Client: The target is glutathione S-transferase from Mesorhizobium: MPMITVHGRPNSSNVAKVMWTLAELGVEHRRLDVGGPFGGNKDAAYLGMNPNGLIPLLVDGPARIWESNAIVRYLGATYGAGTFWPVDAAARSLSDRWMDWGTIYLYPKVIALMTAKAPEALDKAIADVAAPCAILDGALADSRFLAGDELSIGDIPVAIHLGRLFRLAAGHLPYPNLERYFQELNARPAYRTHCLEALA

The starting antibody Fv, numbered sequentially along each chain, is: VH: QVQLQQSGAEVKKPGSSVKVSCKASGGTSSSYTISWVRQAPGQGLEWMGGITRSSGTANYAQKFQGRVTITADESTSTAYMELSSLRSEDTAVYYCAQELNELGVLEYWGKGTLVTVSS VL: SYVLTQPPSASGTPGQRVAISCSGSNSNFRRLSVHWYQQLPGAAPKLLIYSMKFRASGVPDRFSGSNSGTSASLAISRLQSEDEADYYCAAADLLTDEHVFGGGTKVTVL

Modelled complex:
């Protein structure tokens, strides 16, 4: 039986979203080194499966899925246990919104932190994460995870960035609920493996 | 659980070189940075440099630039630190530590290798 | 490069609280992510606190980290005899990736 195959180097944050999700769901899979120094994502065969030539790409039988958030949603809907992927659409929307929010409003600010090359650029990047971190802290004041008492799809694209946030903006994140959230995630073996250790 | 096995203690003469090894086992990721930290008798901890094993890219503390060479052999999961032109002040315990790169922190430490430089 | 300054010693009796400061020598401290290491006599250092506040796996909650403007602090509450050790703060320079250690603080349990 063909197993799920993830194409992408393990130190890509977008690949890590998929790898973390698979581990949390206990889904059997393999990962192939593709992209960055490994190349292969511009070959004709790869482009036939993902025309953007980007990573990750997930193959599950006949399914060829690209966009890391689409992959997380696919895995949730297909293999989720009802808590990771809430079956009720209204309940799911309360998790799902964080997936888009994380990618649109958080990720670019984390990239600015990672790529700052001068003291002034770094100071600006640190200042710019205050607003999204305040929103996260507020949401976590009454909620263990972003959408309730259990880890769900909305946590994946947000939590993947927390290591970088607390490393690169340490001392400037006076957000106790976000701190508690990160500490709790650090207790999860799958999070440590894919979101902290692999994102070298 | 990550374990770091270091080579044994060495006694060296001034002007010579020493090469200490650090073998990692028990990890789940192929992309680890190994740092080297030394501690002279009765003194504090001093970072010397580090290497990302998968890329072979090394970074050095300015104080040791030109005297230290850090290398890695990914096939054996082993990092090496070589310190040249040894002086008595280089007598120290030399630790390797695995950096958790996403957090910039030295999470797992070897037991240390005593290098004694005596005339 | 950065200099991290710690007191050379601190002491307390069992059950007391001991705090250790770690301060930078210039305005760049605001850009540092401070970690704390414990070194028991004759042993290798062990990670205690990372990124100012987070306990490493297996570290008891009587160890805590905090920061205030230009300094970081390690606190040990309910001090125990096994806490007698050297404690080091450390940081990585975010622009150069160089690591710096403080001079260390010897904690004595009286």
């Amino acid at each position: 039986m063909p197993m799920i195959t993830v194409h992408g180097r393990p130190n890509s944050s977008n690949v890590a979203k998929v790898m973390w999700t698979l581990a949390e769901l206990g889904v059997e899979h393999r990962r192939l080194d593709v992209g960055g120094p490994f190349g292969g994502n511009k070959d004709a065969a790869y482009l036939g499966m993902n025309p953007n030539g980007l990573i990750p790409l997930l193959v599950d039988g006949p399914a060829r899925i690209w966009e890391s958030n689409a992959i997380v949603r696919y895995l949730g809907a297909t293999y989720g246990a009802g808590t990771f992927w809430p079956v009720d659409a209204a309940a799911r929307s309360l998790s799902d919104r964080w997936m888009d929010w994380g990618t649109i409003y958080l990720y670019p600010k984390v990239i600015a932190l990672m790529t700052a090359k001068a003291p002034e650029a770094l100071d600006k990047a640190i200042a710019d994460v205050a607003a999204p971190c305040a929103i996260l802290d507020g949401a976590l004041a009454d909620s263990r995870f972003l959408a309730g008492d259990e880890l769900s799809i909305g946590d994946i694209p947000v939590a993947i960035h927390l290591g970088r946030l607390f490393r690169l903006a340490a001392g400037h994140l006076p957000y106790p609920n976000l701190e508690r959230y990160f500490q709790e995630l650090n207790a999860r073996p799958a999070y440590r493996t894919h979101c902290l250790e692999a994102l070298a | 659980q990550v374990q770091l096995q270091q080579s044994g203690a060495e006694v060296k003469k001034p002007g010579s070189s020493v090469k200490v090894s650090c073998k990692a086992s028990g990890g789940t990721s192929s992309s680890y940075t190994i740092s080297w930290v030394r501690q002279a008798p009765g003194q504090g901890l001093e970072w010397m440099g580090g290497i990302t094993r998968s890329s072979g890219t090394a970074n050095y503390a300015q104080k040791f630039q030109g005297r230290v060479t850090i290398t890695a052999d990914e096939s054996t999961s082993t990092a090496y630190m070589e310190l040249s032109s040894l002086r008595s002040e280089d007598t120290a315990v030399y630790y390797c530590a695995q950096e958790l790169n996403e957090l910039g922190v030295l999470e797992y430490w070897g037991k240390g290798t005593l290098v004694t430089v005596s005339s | 490069s950065y200099v991290l300054t710690q007191p050379p010693s601190a002491s307390g009796t069992p059950g007391q609280r001991v705090a250790i400061s770690c301060s930078g020598s210039n305005s760049n401290f605001r850009r540092l992510s401070v970690h704390w290491y414990q070194q028991l006599p004759g042993a290798a250092p062990k990670l205690l606190i990372y990124s100012m506040k987070f306990r490493a796996s297996g570290v008891p909650d009587r160890f805590s980290g905090s920061n205030s403007g230009t300094s970081a602090s390690l606190a040990i509450s309910r001090l125990q005899s096994e806490d007698e050790a050297d404690y080091y703060c450390a940081a990585a320079d975010l622009l150069t990736d160089e690591h710096v250690f403080g001079g260390g603080t010897k904690v004595t349990v009286l």

Consultant: The structures and effects discussed here are computed, not measured, and real binding may differ.

Client: Is binding enhanced by heavy-chain N101K?

Consultant: Yes, predicted binding is enhanced, making this the working design. Both residues at this CDR-H3 position touch target A200 and hydrogen-bond through the backbone to target R167, so contacts don't explain the gain. Lysine's charge may suit the target's nearby acidic end.

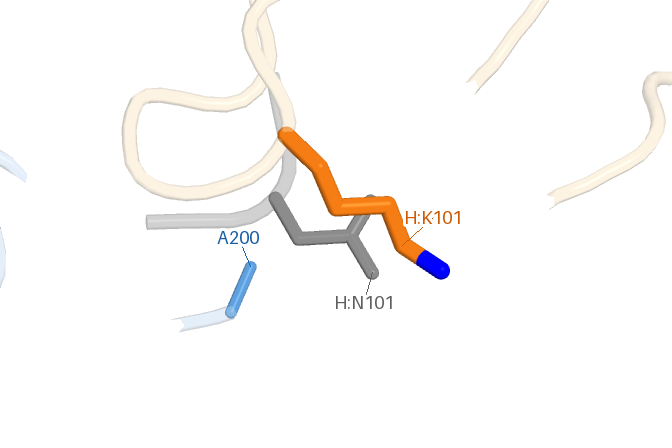
Heavy-chain N101K beside target A200, with the old side chain gray, the new one orange and target residues blue. Only one of the repeated predictions is pictured each time, with dashes for its possible hydrogen bonds; the text counts only contacts that most of the models share.

Client: Which binds more strongly, the working design or a candidate with light-chain Y50L, M52V and F54G?

Consultant: The working design, by a wide predicted margin. Y50 hydrogen-bonded to target N186, M52 touched A170, and F54 lay against F166, E179, F182 and Q183. The candidate cannot be placed reliably, perhaps because both aromatic rings are gone.

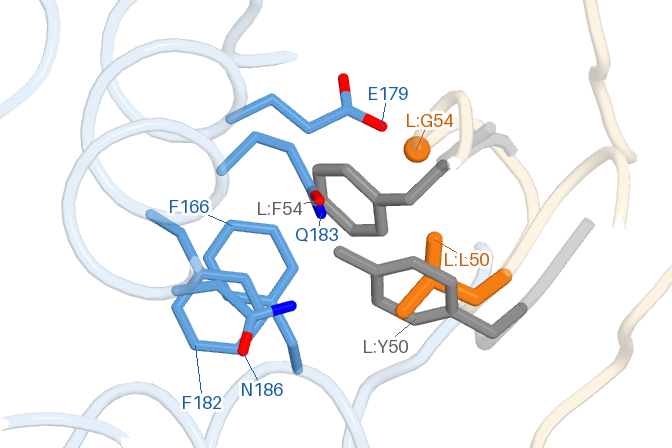
Light-chain F54G and Y50L with target F166, E179, F182, Q183 and N186.

Client: What happens with heavy-chain L103E?

Consultant: Binding probably deteriorates sharply, and no dependable pose emerges. Leucine rested on target G163 and F182, a nonpolar patch where burying a carboxylate is likely costly.

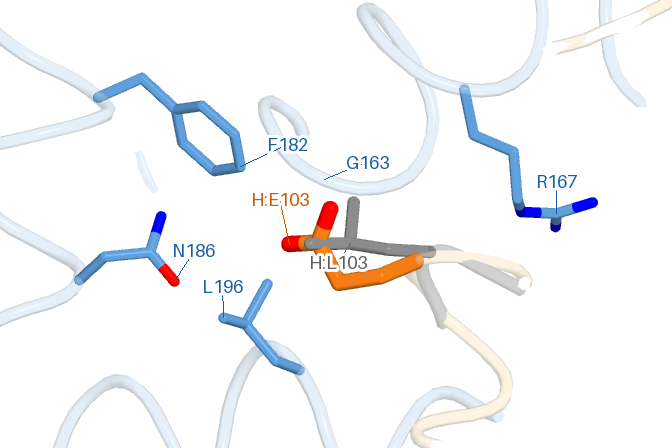
Heavy-chain L103E near target G163, F182 and L196.

Client: Do heavy-chain T28I, K101R and E102D enhance binding?

Consultant: No, predicted binding is greatly diminished. T28 grazed target T193, K101 met R167 and A200, and E102 formed a salt bridge with R164. With the new pose uncertain, no single edit can be blamed.

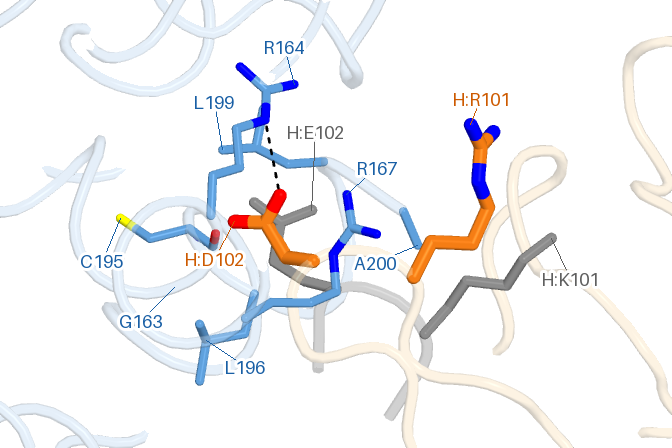
Heavy-chain E102D and K101R near target R164, R167 and A200.

Client: How does light-chain F54W rank against the working design?

Consultant: Far lower in the predictions, with no settled binding position. Phenylalanine fitted among target F166, E179, F182 and Q183, where tryptophan's larger ring may lack room.

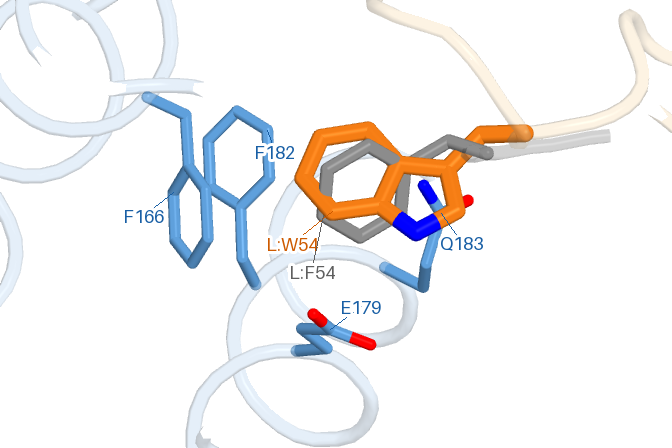
Light-chain F54W with target F166, E179, F182 and Q183.

Client: What follows from heavy-chain L103D and G104N with light-chain L94M?

Consultant: Binding probably falls steeply, and the pose is unresolved. G104 brushed target R167, while L94 contacted R167 and L168. Their edits may contribute, but an acid again replaces the leucine that faced target F182.

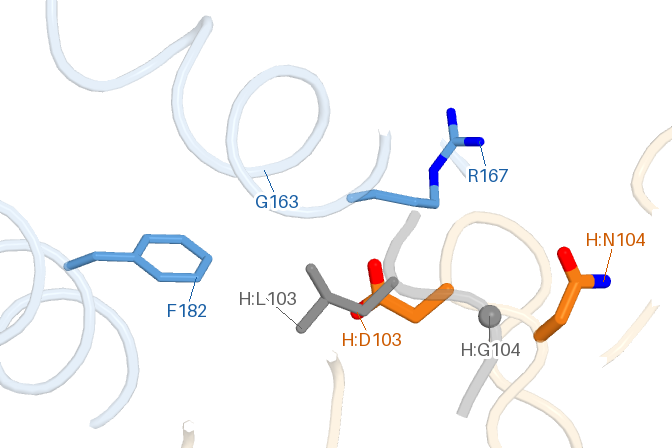
Heavy-chain L103D and G104N with target G163, R167 and F182.

Client: Is binding enhanced by heavy-chain S31N and E102A?

Consultant: Yes, it is expected to strengthen, and both edits join the working design. N31 gains faint contact with target E197 and A198. A102 keeps contact with L196 but gives up G163, L199 and the R164 salt bridge. That bridge is evidently dispensable here, though the contacts leave the gain unexplained.

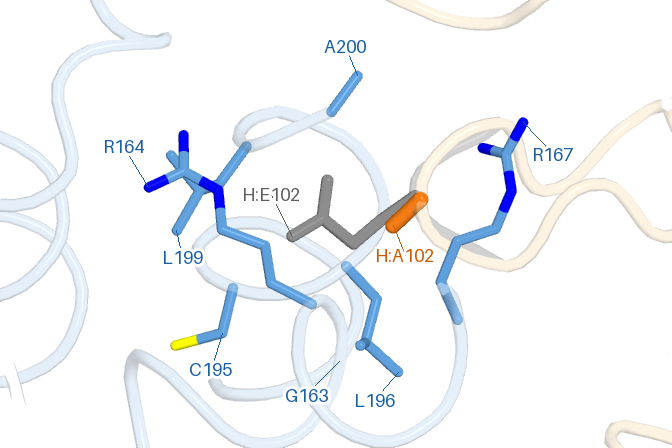
Heavy-chain E102A near target G163, R164, L196 and L199.

Client: Which is stronger, the working design or one with light-chain R31Y and L95F?

Consultant: The candidate appears stronger in the predictions and becomes the working design. R31 leaned on target L122. Tyrosine spreads across P119, L122, D123 and I126, hydrogen-bonding to D123 and the P119 backbone. F95 adds only glancing contact with target A116, K117 and L122, so tyrosine plausibly contributes more, though neither edit is tested alone.

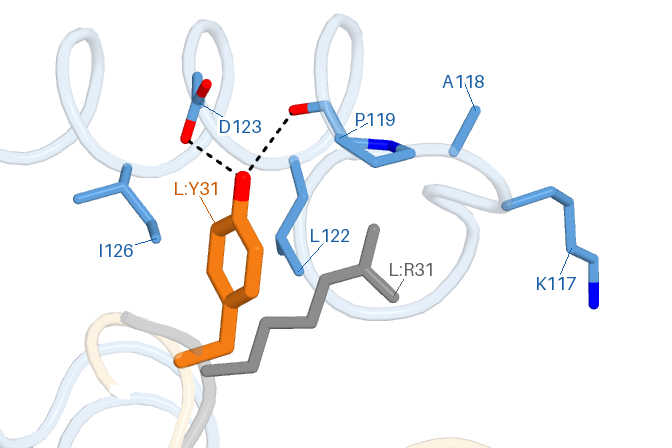
Light-chain R31Y with target P119, L122, D123 and I126.

Client: What happens with heavy-chain K101D?

Consultant: Binding probably deteriorates. Aspartate still touches target A200, and the loop gains backbone hydrogen bonds to L196 and L199, but the light chain loses contact with target G171. A negative charge near target E197 may offset the new bonds.

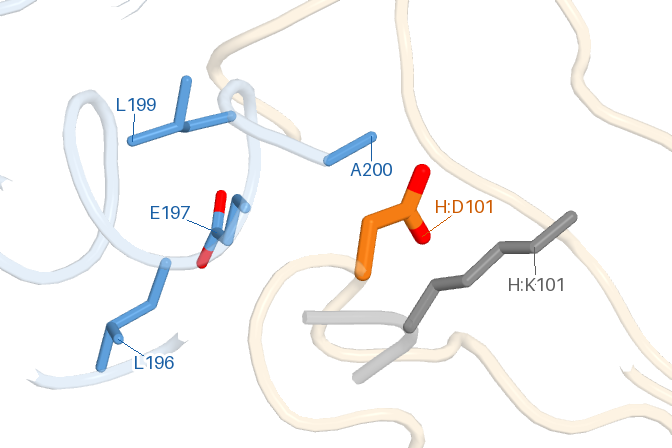
Heavy-chain K101D with target L196, E197, L199 and A200.

Client: Do heavy-chain L103E and light-chain Y31W enhance binding?

Consultant: No, modelled binding drops heavily, leaving no trustworthy pose. Tryptophan lacks the hydroxyl that Y31 offers target P119 and D123, but L103E was already very damaging alone, so this says little about tryptophan.

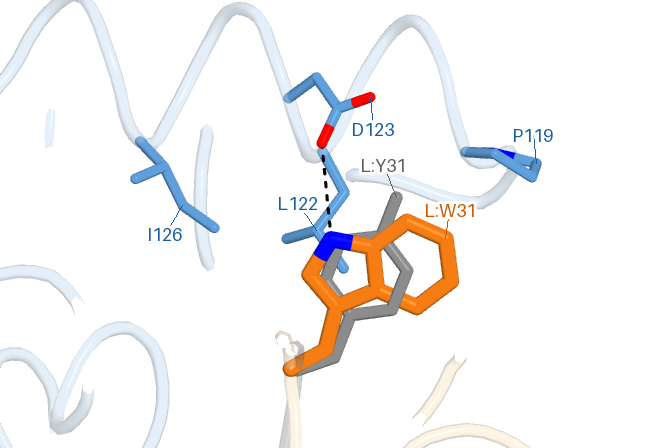
Light-chain Y31W with target P119, L122, D123 and I126.

Client: Where does a candidate with heavy-chain Y32D and L100Y plus light-chain R30L rank?

Consultant: The working design is predicted to bind far more strongly. Position 32 has no stable contact either way. Y100 adds target R192 to leucine's contacts with L196 and E197, but heavy-chain L103 leaves G163 and F182, perhaps displaced by the ring. Light-chain R30L also removes a salt bridge to target D123.

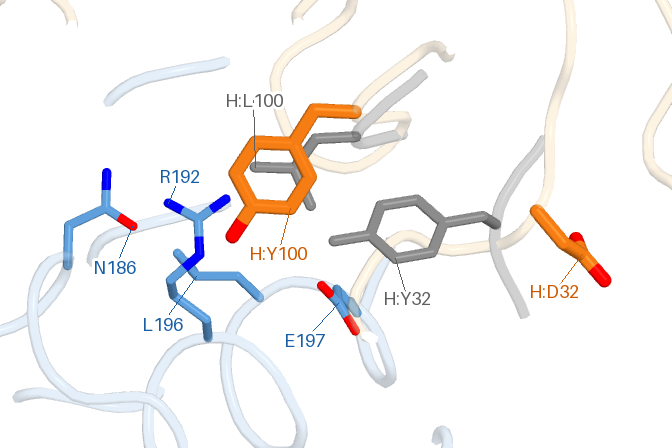
Heavy-chain L100Y and Y32D near target R192, L196 and E197.

Client: What happens with light-chain Y50G?

Consultant: Binding probably weakens greatly. This framework position loses its hydrogen bond to target N186, and light-chain M52 and N67 come away from target G171. The tyrosine may both anchor the target and brace neighboring loops.

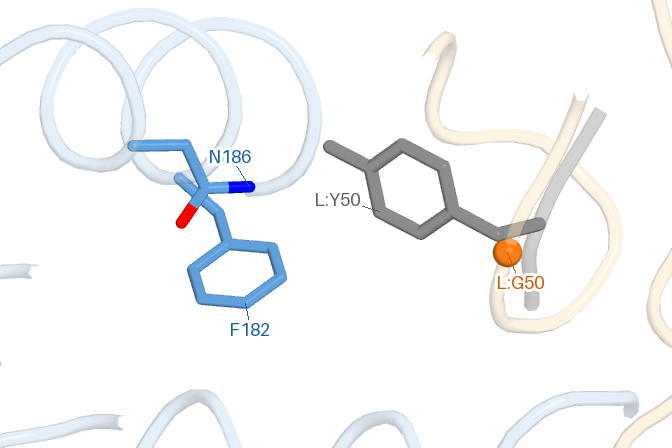
Light-chain Y50G with target F182 and N186.

Client: Is binding enhanced by heavy-chain K101Y and Y108V?

Consultant: No, it is predicted to diminish. Y101 keeps target A200 and gains backbone hydrogen bonds to R167 and L196, while V108 loses a light touch on R192. Light-chain contacts with target G171 and L168 also lapse. Losing lysine's charge may matter, but the edits cannot be separated.

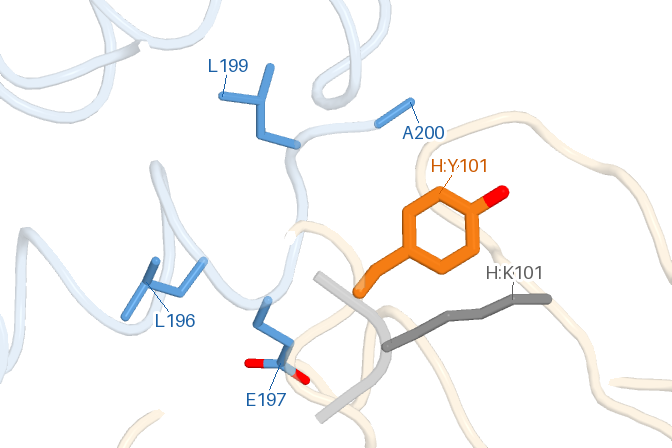
Heavy-chain K101Y with target L196, E197, L199 and A200.

Client: How do heavy-chain L103F and Y108W with light-chain R30W compare with the working design?

Consultant: The working design has the stronger computed binding. F103 retains target G163 and F182 and adds F166 and R167. However, W108 no longer reaches R192, and W30 rests on H172 without arginine's salt bridge to D123. Those losses could mask any benefit from phenylalanine.

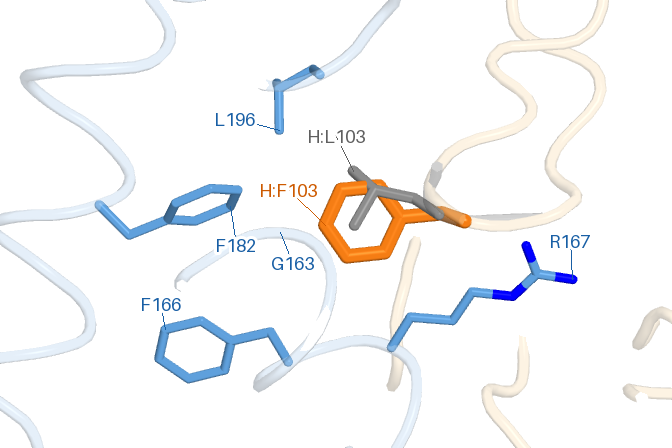
Heavy-chain L103F with target G163, F166, R167 and F182.

Client: What happens with heavy-chain E107N plus light-chain L94G and D97P?

Consultant: Binding probably declines. E107's salt bridge to target R192, L94's packing against L168 and D97's slight contact with R167 all disappear. Heavy-chain L103 also shifts from target F182 to L196, so several losses may share the blame.

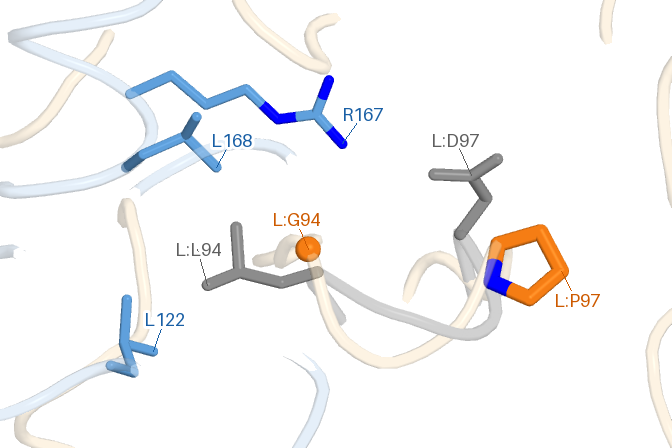
Light-chain L94G and D97P with target L122, R167 and L168.

Client: Do heavy-chain S54I and S55D with light-chain S33A enhance binding?

Consultant: Yes, predicted binding is enhanced, and these edits are kept. Neither CDR-H2 serine had lasting contact with the target. Now I54 nestles against target P10, N11, F38 and A198, and D55 meets P37 and F38. Light-chain A33 touches target R167 as serine did. The added, largely nonpolar surface probably outweighs lost contacts at target A170 and G171.

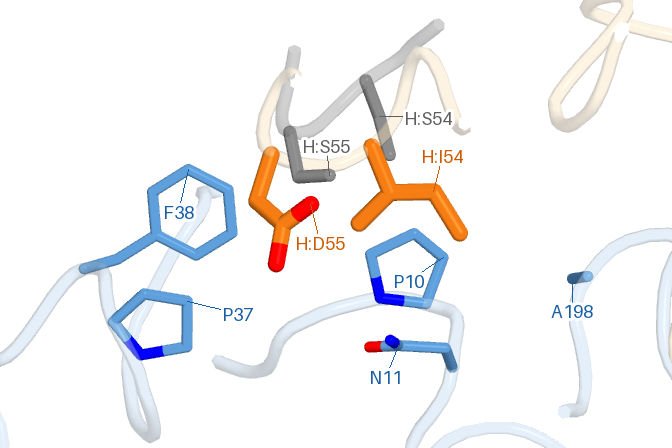
Heavy-chain S54I and S55D with target P10, N11, P37, F38 and A198, the old binder overlaid on the new pose.

Client: Which design is best overall?

Consultant: That last candidate, predicted to bind far better than the start, with a confidently modelled interface. It carries heavy-chain S31N, S54I, S55D, N101K and E102A, and light-chain R31Y, S33A and L95F.

Its sequence is: VH: QVQLQQSGAEVKKPGSSVKVSCKASGGTSSNYTISWVRQAPGQGLEWMGGITRIDGTANYAQKFQGRVTITADESTSTAYMELSSLRSEDTAVYYCAQELKALGVLEYWGKGTLVTVSS VL: SYVLTQPPSASGTPGQRVAISCSGSNSNFRYLAVHWYQQLPGAAPKLLIYSMKFRASGVPDRFSGSNSGTSASLAISRLQSEDEADYYCAAADLFTDEHVFGGGTKVTVL

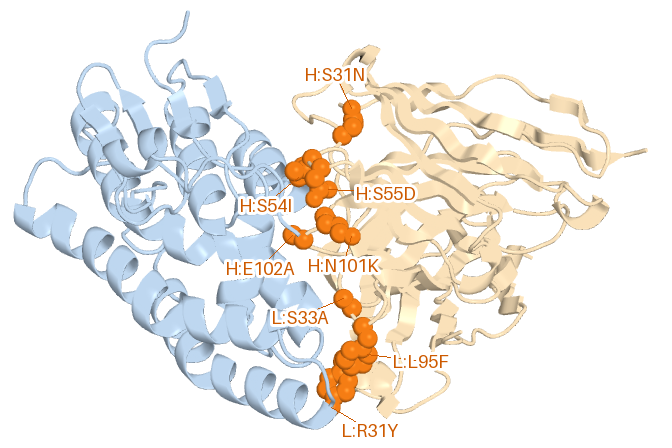
The final complex, with the target pale blue, the binder pale orange and side chains that differ from the start as orange spheres.

Client: What does this target want from a binder?

Consultant: The predictions favor nonpolar packing bordered by polar anchors. On the heavy chain, that means leucines at 100 and 103 against target L196 and F182, lysine at 101 near A200, and an acid at 107 facing R192. Alanine suffices at 102, where the backbone bonds to target L196 and L199. Isoleucine at 54 and aspartate at 55 extend the interface to target F38.

On the light chain, they favor tyrosine at 50 for target N186, phenylalanine at 54 against F166 and F182, and arginine at 30 with tyrosine at 31 around D123. Preferences drawn from combined edits are less certain.

The clearest things to avoid are acids at heavy-chain 101 or 103, glycine at light-chain 50, and tryptophan at light-chain 54.